Design review of a nanobody against a Klebsiella pneumoniae S24 family peptidase

The starting design was a nanobody of 121 residues, modelled against an S24 family peptidase from Klebsiella pneumoniae. Every structure and binding outcome here was computed rather than measured. Numbering is sequential along each chain, without an antibody scheme.

Target sequence: MRDDGQLPRAAQVKSQDTDAFRIDVLDLVVSAGPGIVNQEFVEILHSVEYAPAEARHMFDGRKAENIRIINVRGDSMSGTIEPGDLLFVDISVKSFDGDGIYAFLYDDTAHVKRLQKMKDKLLVISDNKSYAAWDPIEKDEMNRVFVFGKVIGSMPQTYRKHG

Starting design: QVQLQESGGGLEQPGGSLRLSCATSGVDFSNAHMGWYRQAPGKQRELVATFPTNGSTDYADFVEGRFTISRDNAKNTVYLQMNGLRPEDTAVYYCHANVLIIELGRTEDYWGQGTQVTVSS

Here is the predicted structure of the unmutated complex.
């Protein structure tokens, strides 16, 4: 029996295949460094679709509309998130909701850092230990902070040309 | 379209109270830092109180515990309860929203028209 490209979708299941999980990739960059001022208009560059079963596993049952993919520049989170990685961000998280990695604005510049609550302060931590820690964000500074969302995952981007 | 409309200003005696209201439309409070500013004649507009998205309210030093900012999500309204009013509180009070536009990756500022508060001397 030949296997010349006969990997068919053996089960044609229209009802199970109709719910594509589409995530938008925004022309938006966050910095693991000193911050980035994005352009006045951010455009959707393209979308990525996942099979519903795969999406449930990858995203812990989150709705596609609450997830965005954005880019990382800078290396202050190296060891965890590398420059050029794609970040999967849960934009339904509008404020600090527990220790983790967040995409946020501070004074209108975009950042990705680990945030940790300490009493009434937010510690802003670079996972690359060659970077100095920020002074903590104080309670009276919260009007300078906007949380885009919580980073739920990242994906390395590597292309190797073979022909 | 974001719109902010203040009300509740007026004339009051020293030691009196007023409650300012800011009715909002087109504002998602989970994406907006709300605030009150004031401007007295011949002076620059100055911050009075802030209500950021996470609810960590803050006040200018001159408030000295006399004012309270609050937010009613169900009514889309922000308040400023002003107690212990003094003649130096006389000013036009403005509602302010600093709104995150996720699609733009930035914030936008919106202002109301203002409401006059006058405290007799």
């Amino acid at each position: 029996m030949r296997d010349d490209g006969q990997l068919p979708r053996a089960a044609q299941v229209k009802s199970q295949d109709t719910d594509a999980f589409r995530i938008d990739v925004l022309d938006l960059v966050v910095s693991a460094g000193p911050g980035i001022v994005n352009q006045e208009f951010v455009e959707i560059l393209h979308s990525v679709e996942y099979a519903p079963a795969e999406a449930r596993h990858m995203f812990d049952g989150r709705k596609a509309e609450n997830i965005r993919i954005i880019n990382v520049r800078g290396d202050s989170m190296s060891g965890t998130i590398e420059p050029g990685d794609l970040l999967f961000v849960d934009i339904s998280v509008k404020s600090f909701d527990g220790d983790g990695i967040y995409a946020f604005l501070y004074d209108d510049t975009a950042h990705v850092k680990r945030l940790q609550k300490m009493k009434d302060k937010l510690l802003v931590i670079s996972d690359n230990k060659s970077y100095a820690a920020w002074d903590p964000i104080e309670k009276d500074e919260m009007n300078r902070v906007f949380v885009f969302g919580k980073v739920i995952g990242s994906m390395p981007q590597t292309y190797r040309k073979h022909g | 379209q974001v719109q902010l409309q203040e009300s509740g200003g007026g004339l009051e005696q020293p030691g009196g109270s007023l409650r300012l209201s800011c009715a909002t439309s087109g504002v998602d409070f989970s994406n907006a830092h709300m605030g009150w500013y004031r401007q007295a004649p011949g002076k620059q507009r100055e911050l009075v109180a802030t209500f950021p998205t996470n609810g960590s309210t803050d006040y200018a030093d001159f408030v000295e515990g006399r004012f309270t900012i609050s937010r009613d999500n169900a009514k889309n309204t922000v308040y400023l309860q002003m107690n212990g009013l003094r003649p130096e509180d006389t000013a036009v009070y403005y509602c302010h929203a600093n709104v995150l536009i996720i699609e733009l990756g930035r914030t936008e500022d919106y202002w109301g028209q203002g409401t006059q508060v006058t405290v007799s001397s």

The binder's CDR1 touched target Lys94, and its His33 hydrogen-bonded to the backbone of target Met142, Asn143 and Val145. CDR2 lay against target Lys139, Asp140, Met142 and Phe146. CDR3 covered a hydrophobic patch formed by target Ile91, Leu105, Phe146 and Phe148, and reached Phe41 and Val42. Each candidate was made from the working design, the best so far, and compared with it.

With leucine in place of Pro52 and arginine in place of Asn98, the prediction was a gain in affinity. Leu52 kept proline's contact with target Met142 and added Asn143. Arg98 still lay against target Phe146 and formed a salt bridge with Asp108. Longer reach may have helped at either position. Both substitutions were carried forward.

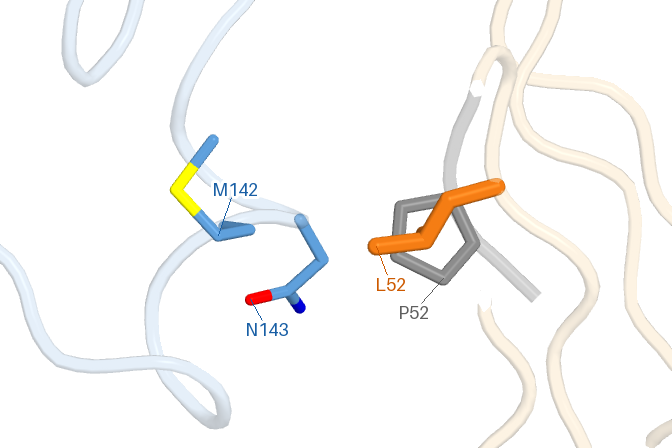
Leucine in place of Pro52 near target Met142 and Asn143, with the old side chain gray, the new one orange and target residues blue. Only one of the repeated predictions is pictured each time, with dashes for its possible hydrogen bonds; only those that persist from model to model count as bonds in the text.

The candidate with proline in place of Ala32 and valine in place of Thr53 was predicted to associate more readily. The pose shifted, and Pro32 settled against target Lys94 and Ser95. Position 53 left target Phe146 for Ser95, Met142 and Val145, making a backbone hydrogen bond with Phe96. Valine resembles threonine without the hydroxyl, which plausibly suited these largely nonpolar neighbors. This became the working design.

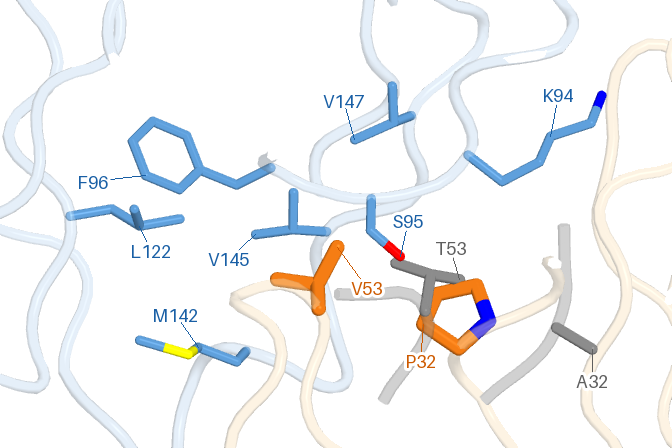
Valine in place of Thr53 and proline in place of Ala32 near target Lys94, Phe96 and Met142, with the old binder laid onto the new pose.

Once isoleucine in place of Arg98 and valine in place of Ile102 were introduced, the modelled interaction stayed about as strong. Ile98 touched target Phe146, as arginine had; the Asp108 salt bridge was already absent. Val102 kept target Ile91 and added Phe148. Binder Glu103 traded its backbone bond to target Val42 for a salt bridge with Arg68. Neither substitution was kept.

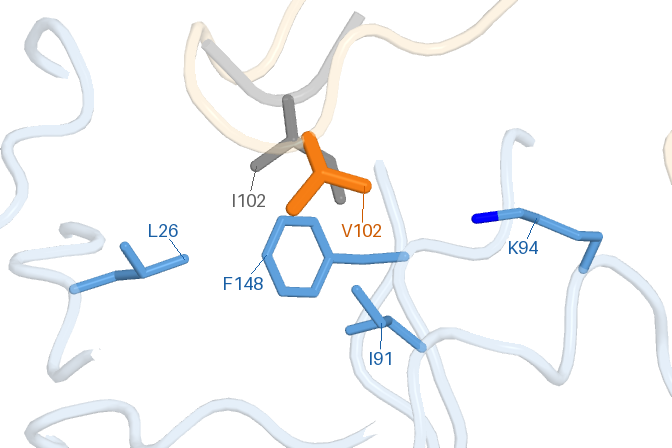
Valine in place of Ile102 near target Leu26, Ile91 and Phe148.

For glutamine in place of Pro32 and phenylalanine in place of His33, much weaker binding was computed. No reliable pose emerged. Phenylalanine could not have reproduced histidine's side-chain hydrogen bond to the backbone of target Val145, and losing proline may have loosened the loop.

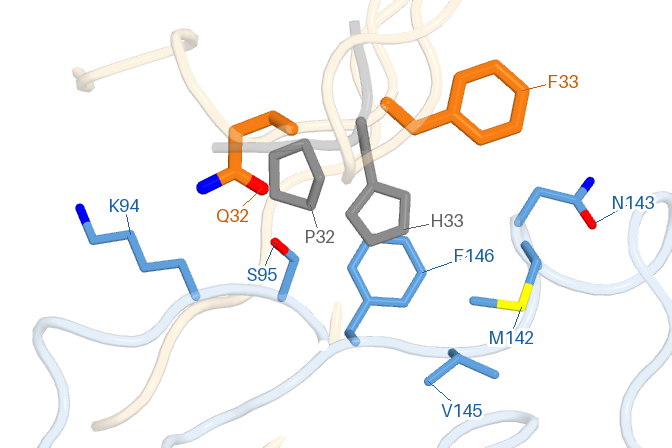
Phenylalanine in place of His33 and glutamine in place of Pro32 near target Lys94, Val145 and Phe146.

Tyrosine in place of Arg98 with methionine in place of Glu103 gave a large predicted loss in affinity. Tyr98 still met target Phe146, while Met103 kept the backbone bond to target Val42 and added contact with Glu43. These contacts did not explain the loss.

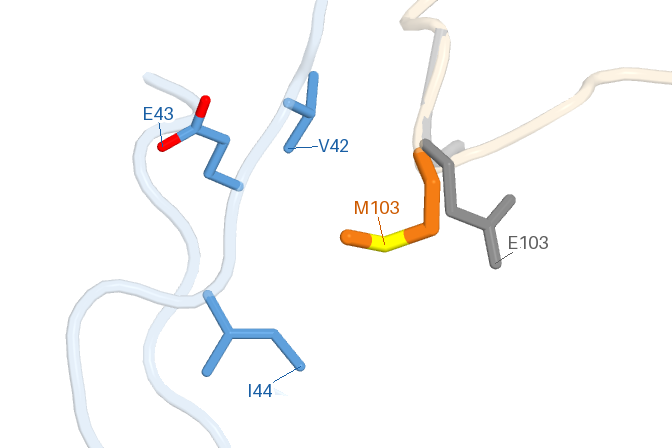
Methionine in place of Glu103 near target Val42, Glu43 and Ile44.

The candidate with phenylalanine in place of Leu52, tyrosine in place of Val53 and tryptophan in place of Leu100 was expected to associate far less readily. It could not be placed with confidence. The original aliphatic side chains had fitted against target Met142, Val145, Phe146 and Phe148, where bulky rings may have lacked room.

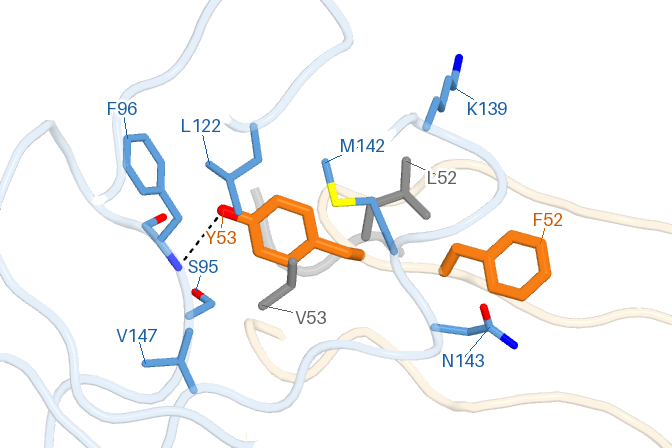
Tyrosine in place of Val53 and phenylalanine in place of Leu52 near target Phe96, Lys139 and Met142.

With tyrosine in place of Asp58 and histidine in place of Arg106, the modelled interaction weakened. Asp58 had formed a salt bridge with target Lys139, whereas uncharged Tyr58 rested against Asp140. Position 106 only grazed the target either way, though neighboring binder residues lost hold of target Phe41 and Val42. The missing charge pair probably contributed.

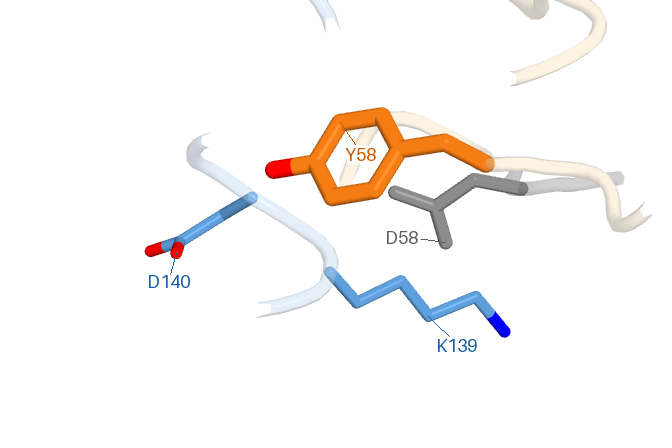
Tyrosine in place of Asp58 near target Lys139 and Asp140.

For lysine in place of Leu52, valine in place of Thr57 and threonine in place of Asp58, computed binding was far weaker. The pose was uncertain. Thr57 had been peripheral, but the other substitutions put a positive charge near target Lys139 and removed its acidic partner, a plausibly repulsive combination.

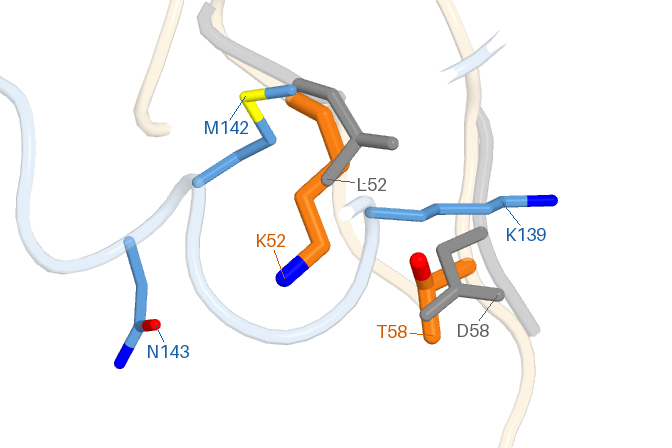
Lysine in place of Leu52 and threonine in place of Asp58 near target Lys139 and Met142.

Asparagine in place of Leu100 with tyrosine in place of Leu104 brought a steep drop in predicted affinity. No dependable pose remained. Leu100 had covered target Phe146 and Phe148, and Leu104 had touched Phe41. A short polar amide was probably a poor partner for the aromatic patch, although the tyrosine may also have contributed.

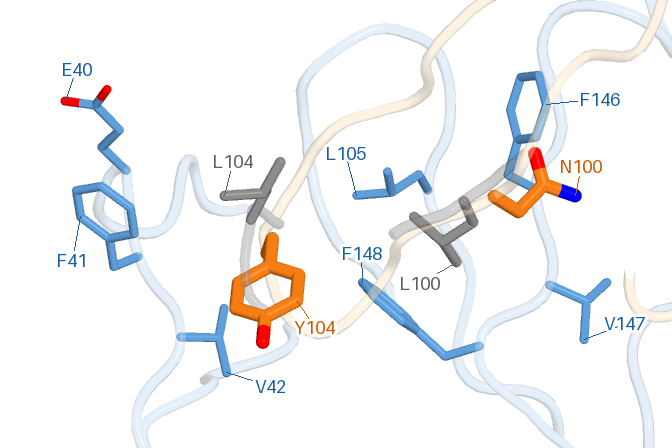
Asparagine in place of Leu100 and tyrosine in place of Leu104 near target Phe41, Phe146 and Phe148, with the variant laid onto the earlier pose.

The candidate with glutamine in place of Asp28, alanine in place of Ser30 and glutamate in place of Asp109 was predicted to associate more readily. Positions 28 and 30 only brushed the target before and after, and position 109 made no lasting contact. However, binder Phe29 now nestled against target Asn66, Ile91 and Ser92, suggesting an indirect benefit through the seating of CDR1. All three substitutions were carried forward.

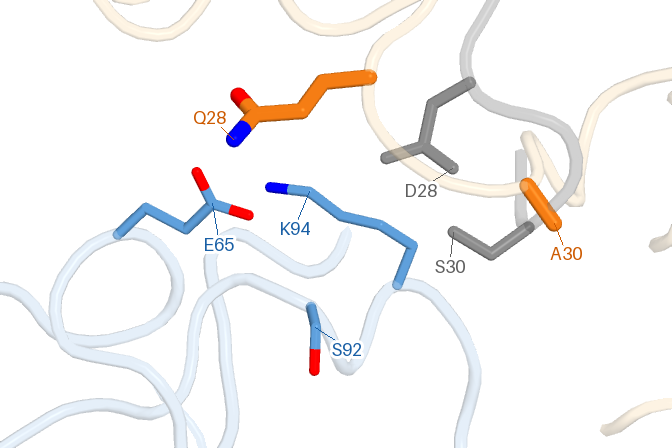
Glutamine in place of Asp28 and alanine in place of Ser30 near target Glu65, Ser92 and Lys94.

Once asparagine in place of Arg98, phenylalanine in place of Leu100 and methionine in place of Thr107 were introduced, the modelled interaction weakened sharply. Asn98 and Met107 both retained target Phe146, and Met107 added Leu105. Phe100 kept target Leu105 and Phe148 but lost Phe146, and binder Asp58 lost its salt bridge. Shape may have mattered here as well as hydrophobicity.

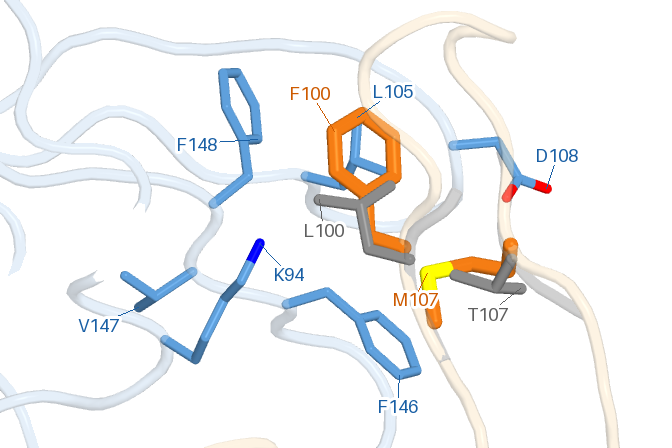
Phenylalanine in place of Leu100 and methionine in place of Thr107 near target Leu105, Phe146 and Phe148.

For tryptophan in place of Pro32 and threonine in place of Gly105, much weaker binding was computed. Trp32 held no stable contact where proline had met target Lys94. Thr105 reached target Leu28 and Phe148, but the pose moved and binder Phe29 lost target Asn66, Ile91 and Ser92. Replacing proline and glycine may have disturbed the loop shapes.

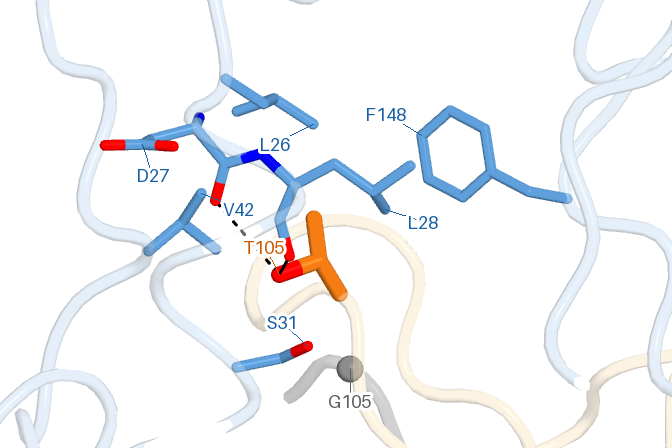
Threonine in place of Gly105 near target Leu28, Val42 and Phe148.

Leucine in place of Phe29 with asparagine in place of Leu52 lowered the predicted affinity. Leu29 made no persistent contact where the ring had spanned target Asn66, Ile91, Ser92 and Lys94. Asn52 kept target Met142 but lost Lys139. Reduced nonpolar coverage seemed the likely cost.

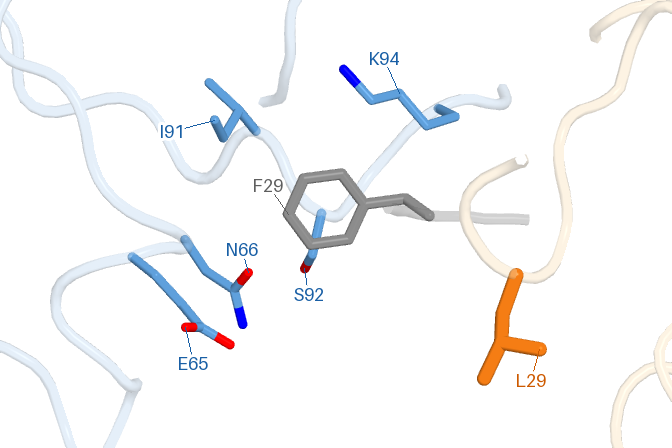
Leucine in place of Phe29 near target Asn66, Ile91, Ser92 and Lys94.

The candidate with alanine in place of Leu52, aspartate in place of Asn54 and glutamate in place of Leu100 was expected to associate far less readily. Its placement was unreliable. Alanine offered less surface to target Met142, while the acids would have faced Phe96 and the Phe146 patch, where shedding water from a charge was probably costly.

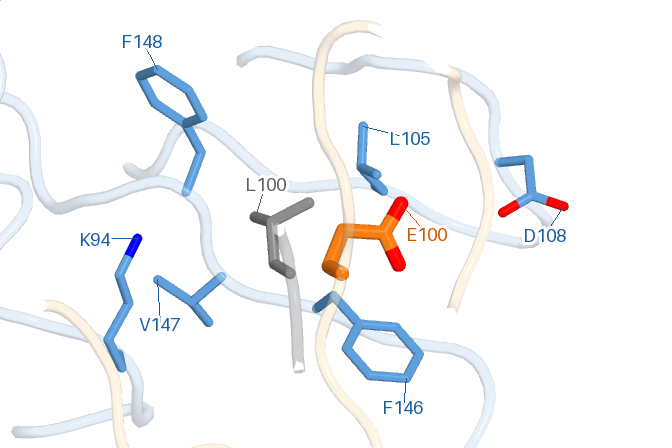
Glutamate in place of Leu100 near target Leu105, Phe146 and Phe148, with the variant laid onto the earlier pose.

With phenylalanine in place of Asn54 and alanine in place of Thr107, the modelled interaction weakened. Phe54 kept target Phe96 and Met142 and added Lys117, Lys121 and Leu122, while Ala107 still touched Phe146. However, binder Leu52 lost target Met142 and binder Ile102 lost target Ile91, so the new packing may have displaced existing contacts.

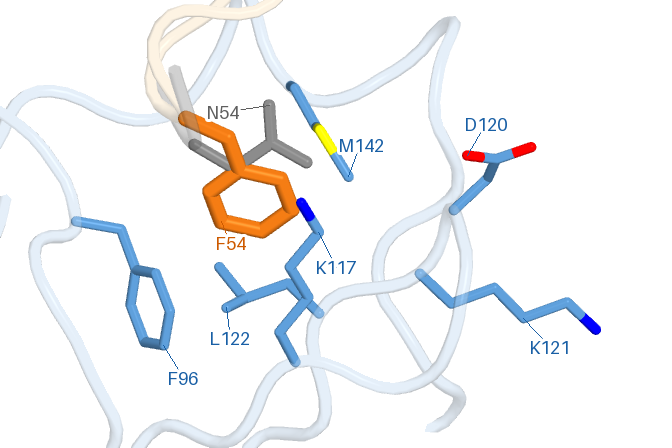
Phenylalanine in place of Asn54 near target Phe96, Leu122 and Met142.

For histidine in place of Gln28, tyrosine in place of Val53 and glutamate in place of Thr57, computed binding was far weaker. No trustworthy pose resulted. Positions 28 and 57 had been marginal, whereas Val53 had sat against target Met142 and Val145. As with the earlier Tyr53 candidate, crowding was a reasonable but unproven explanation.

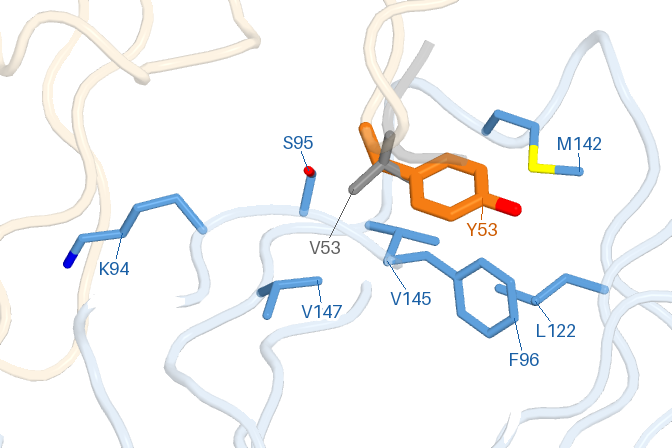
Tyrosine in place of Val53 near target Phe96, Met142 and Val145.

The best design overall carried Gln28, Ala30, Pro32, Leu52, Val53, Arg98 and Glu109. It was predicted to bind far better than the start, with a confidently modelled interface.

Final design: QVQLQESGGGLEQPGGSLRLSCATSGVQFANPHMGWYRQAPGKQRELVATFLVNGSTDYADFVEGRFTISRDNAKNTVYLQMNGLRPEDTAVYYCHARVLIIELGRTEEYWGQGTQVTVSS

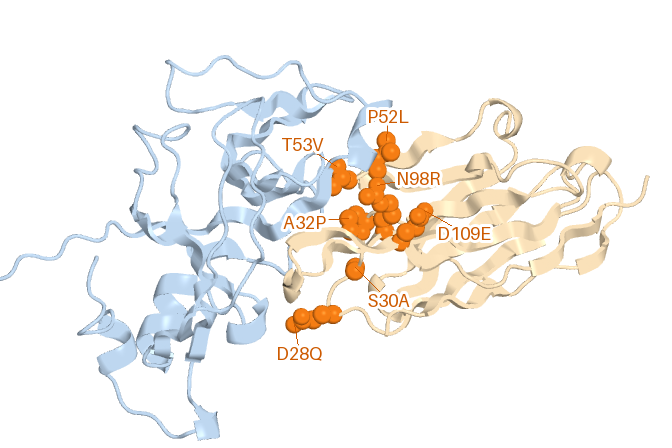
The whole final complex, with the target pale blue, the binder pale orange and side chains that differ from the start as orange spheres.

Because substitutions always came in groups, individual preferences remained inferences. The predictions favored medium-sized aliphatic side chains at the center: binder Leu100 on target Leu105, Phe146 and Phe148, binder Ile102 or perhaps valine on target Ile91 and Phe148, and binder Leu52 and Val53 around target Met142. In CDR1, they favored an aromatic Phe29 against target Ile91 and Ser92, proline at 32, and His33 bonded to the backbone of target Val145. They also favored a small neutral Asn54 beside target Phe96 and an acidic Asp58 opposite target Lys139. Binder Arg98 and Thr107 both met target Phe146, and a positive charge at 98 appeared dispensable. The predictions disfavored candidates with aromatic rings at binder positions 52, 53, 54 or 100, polar or charged side chains at 52 or 100, or replacements for Pro32 or Asp58.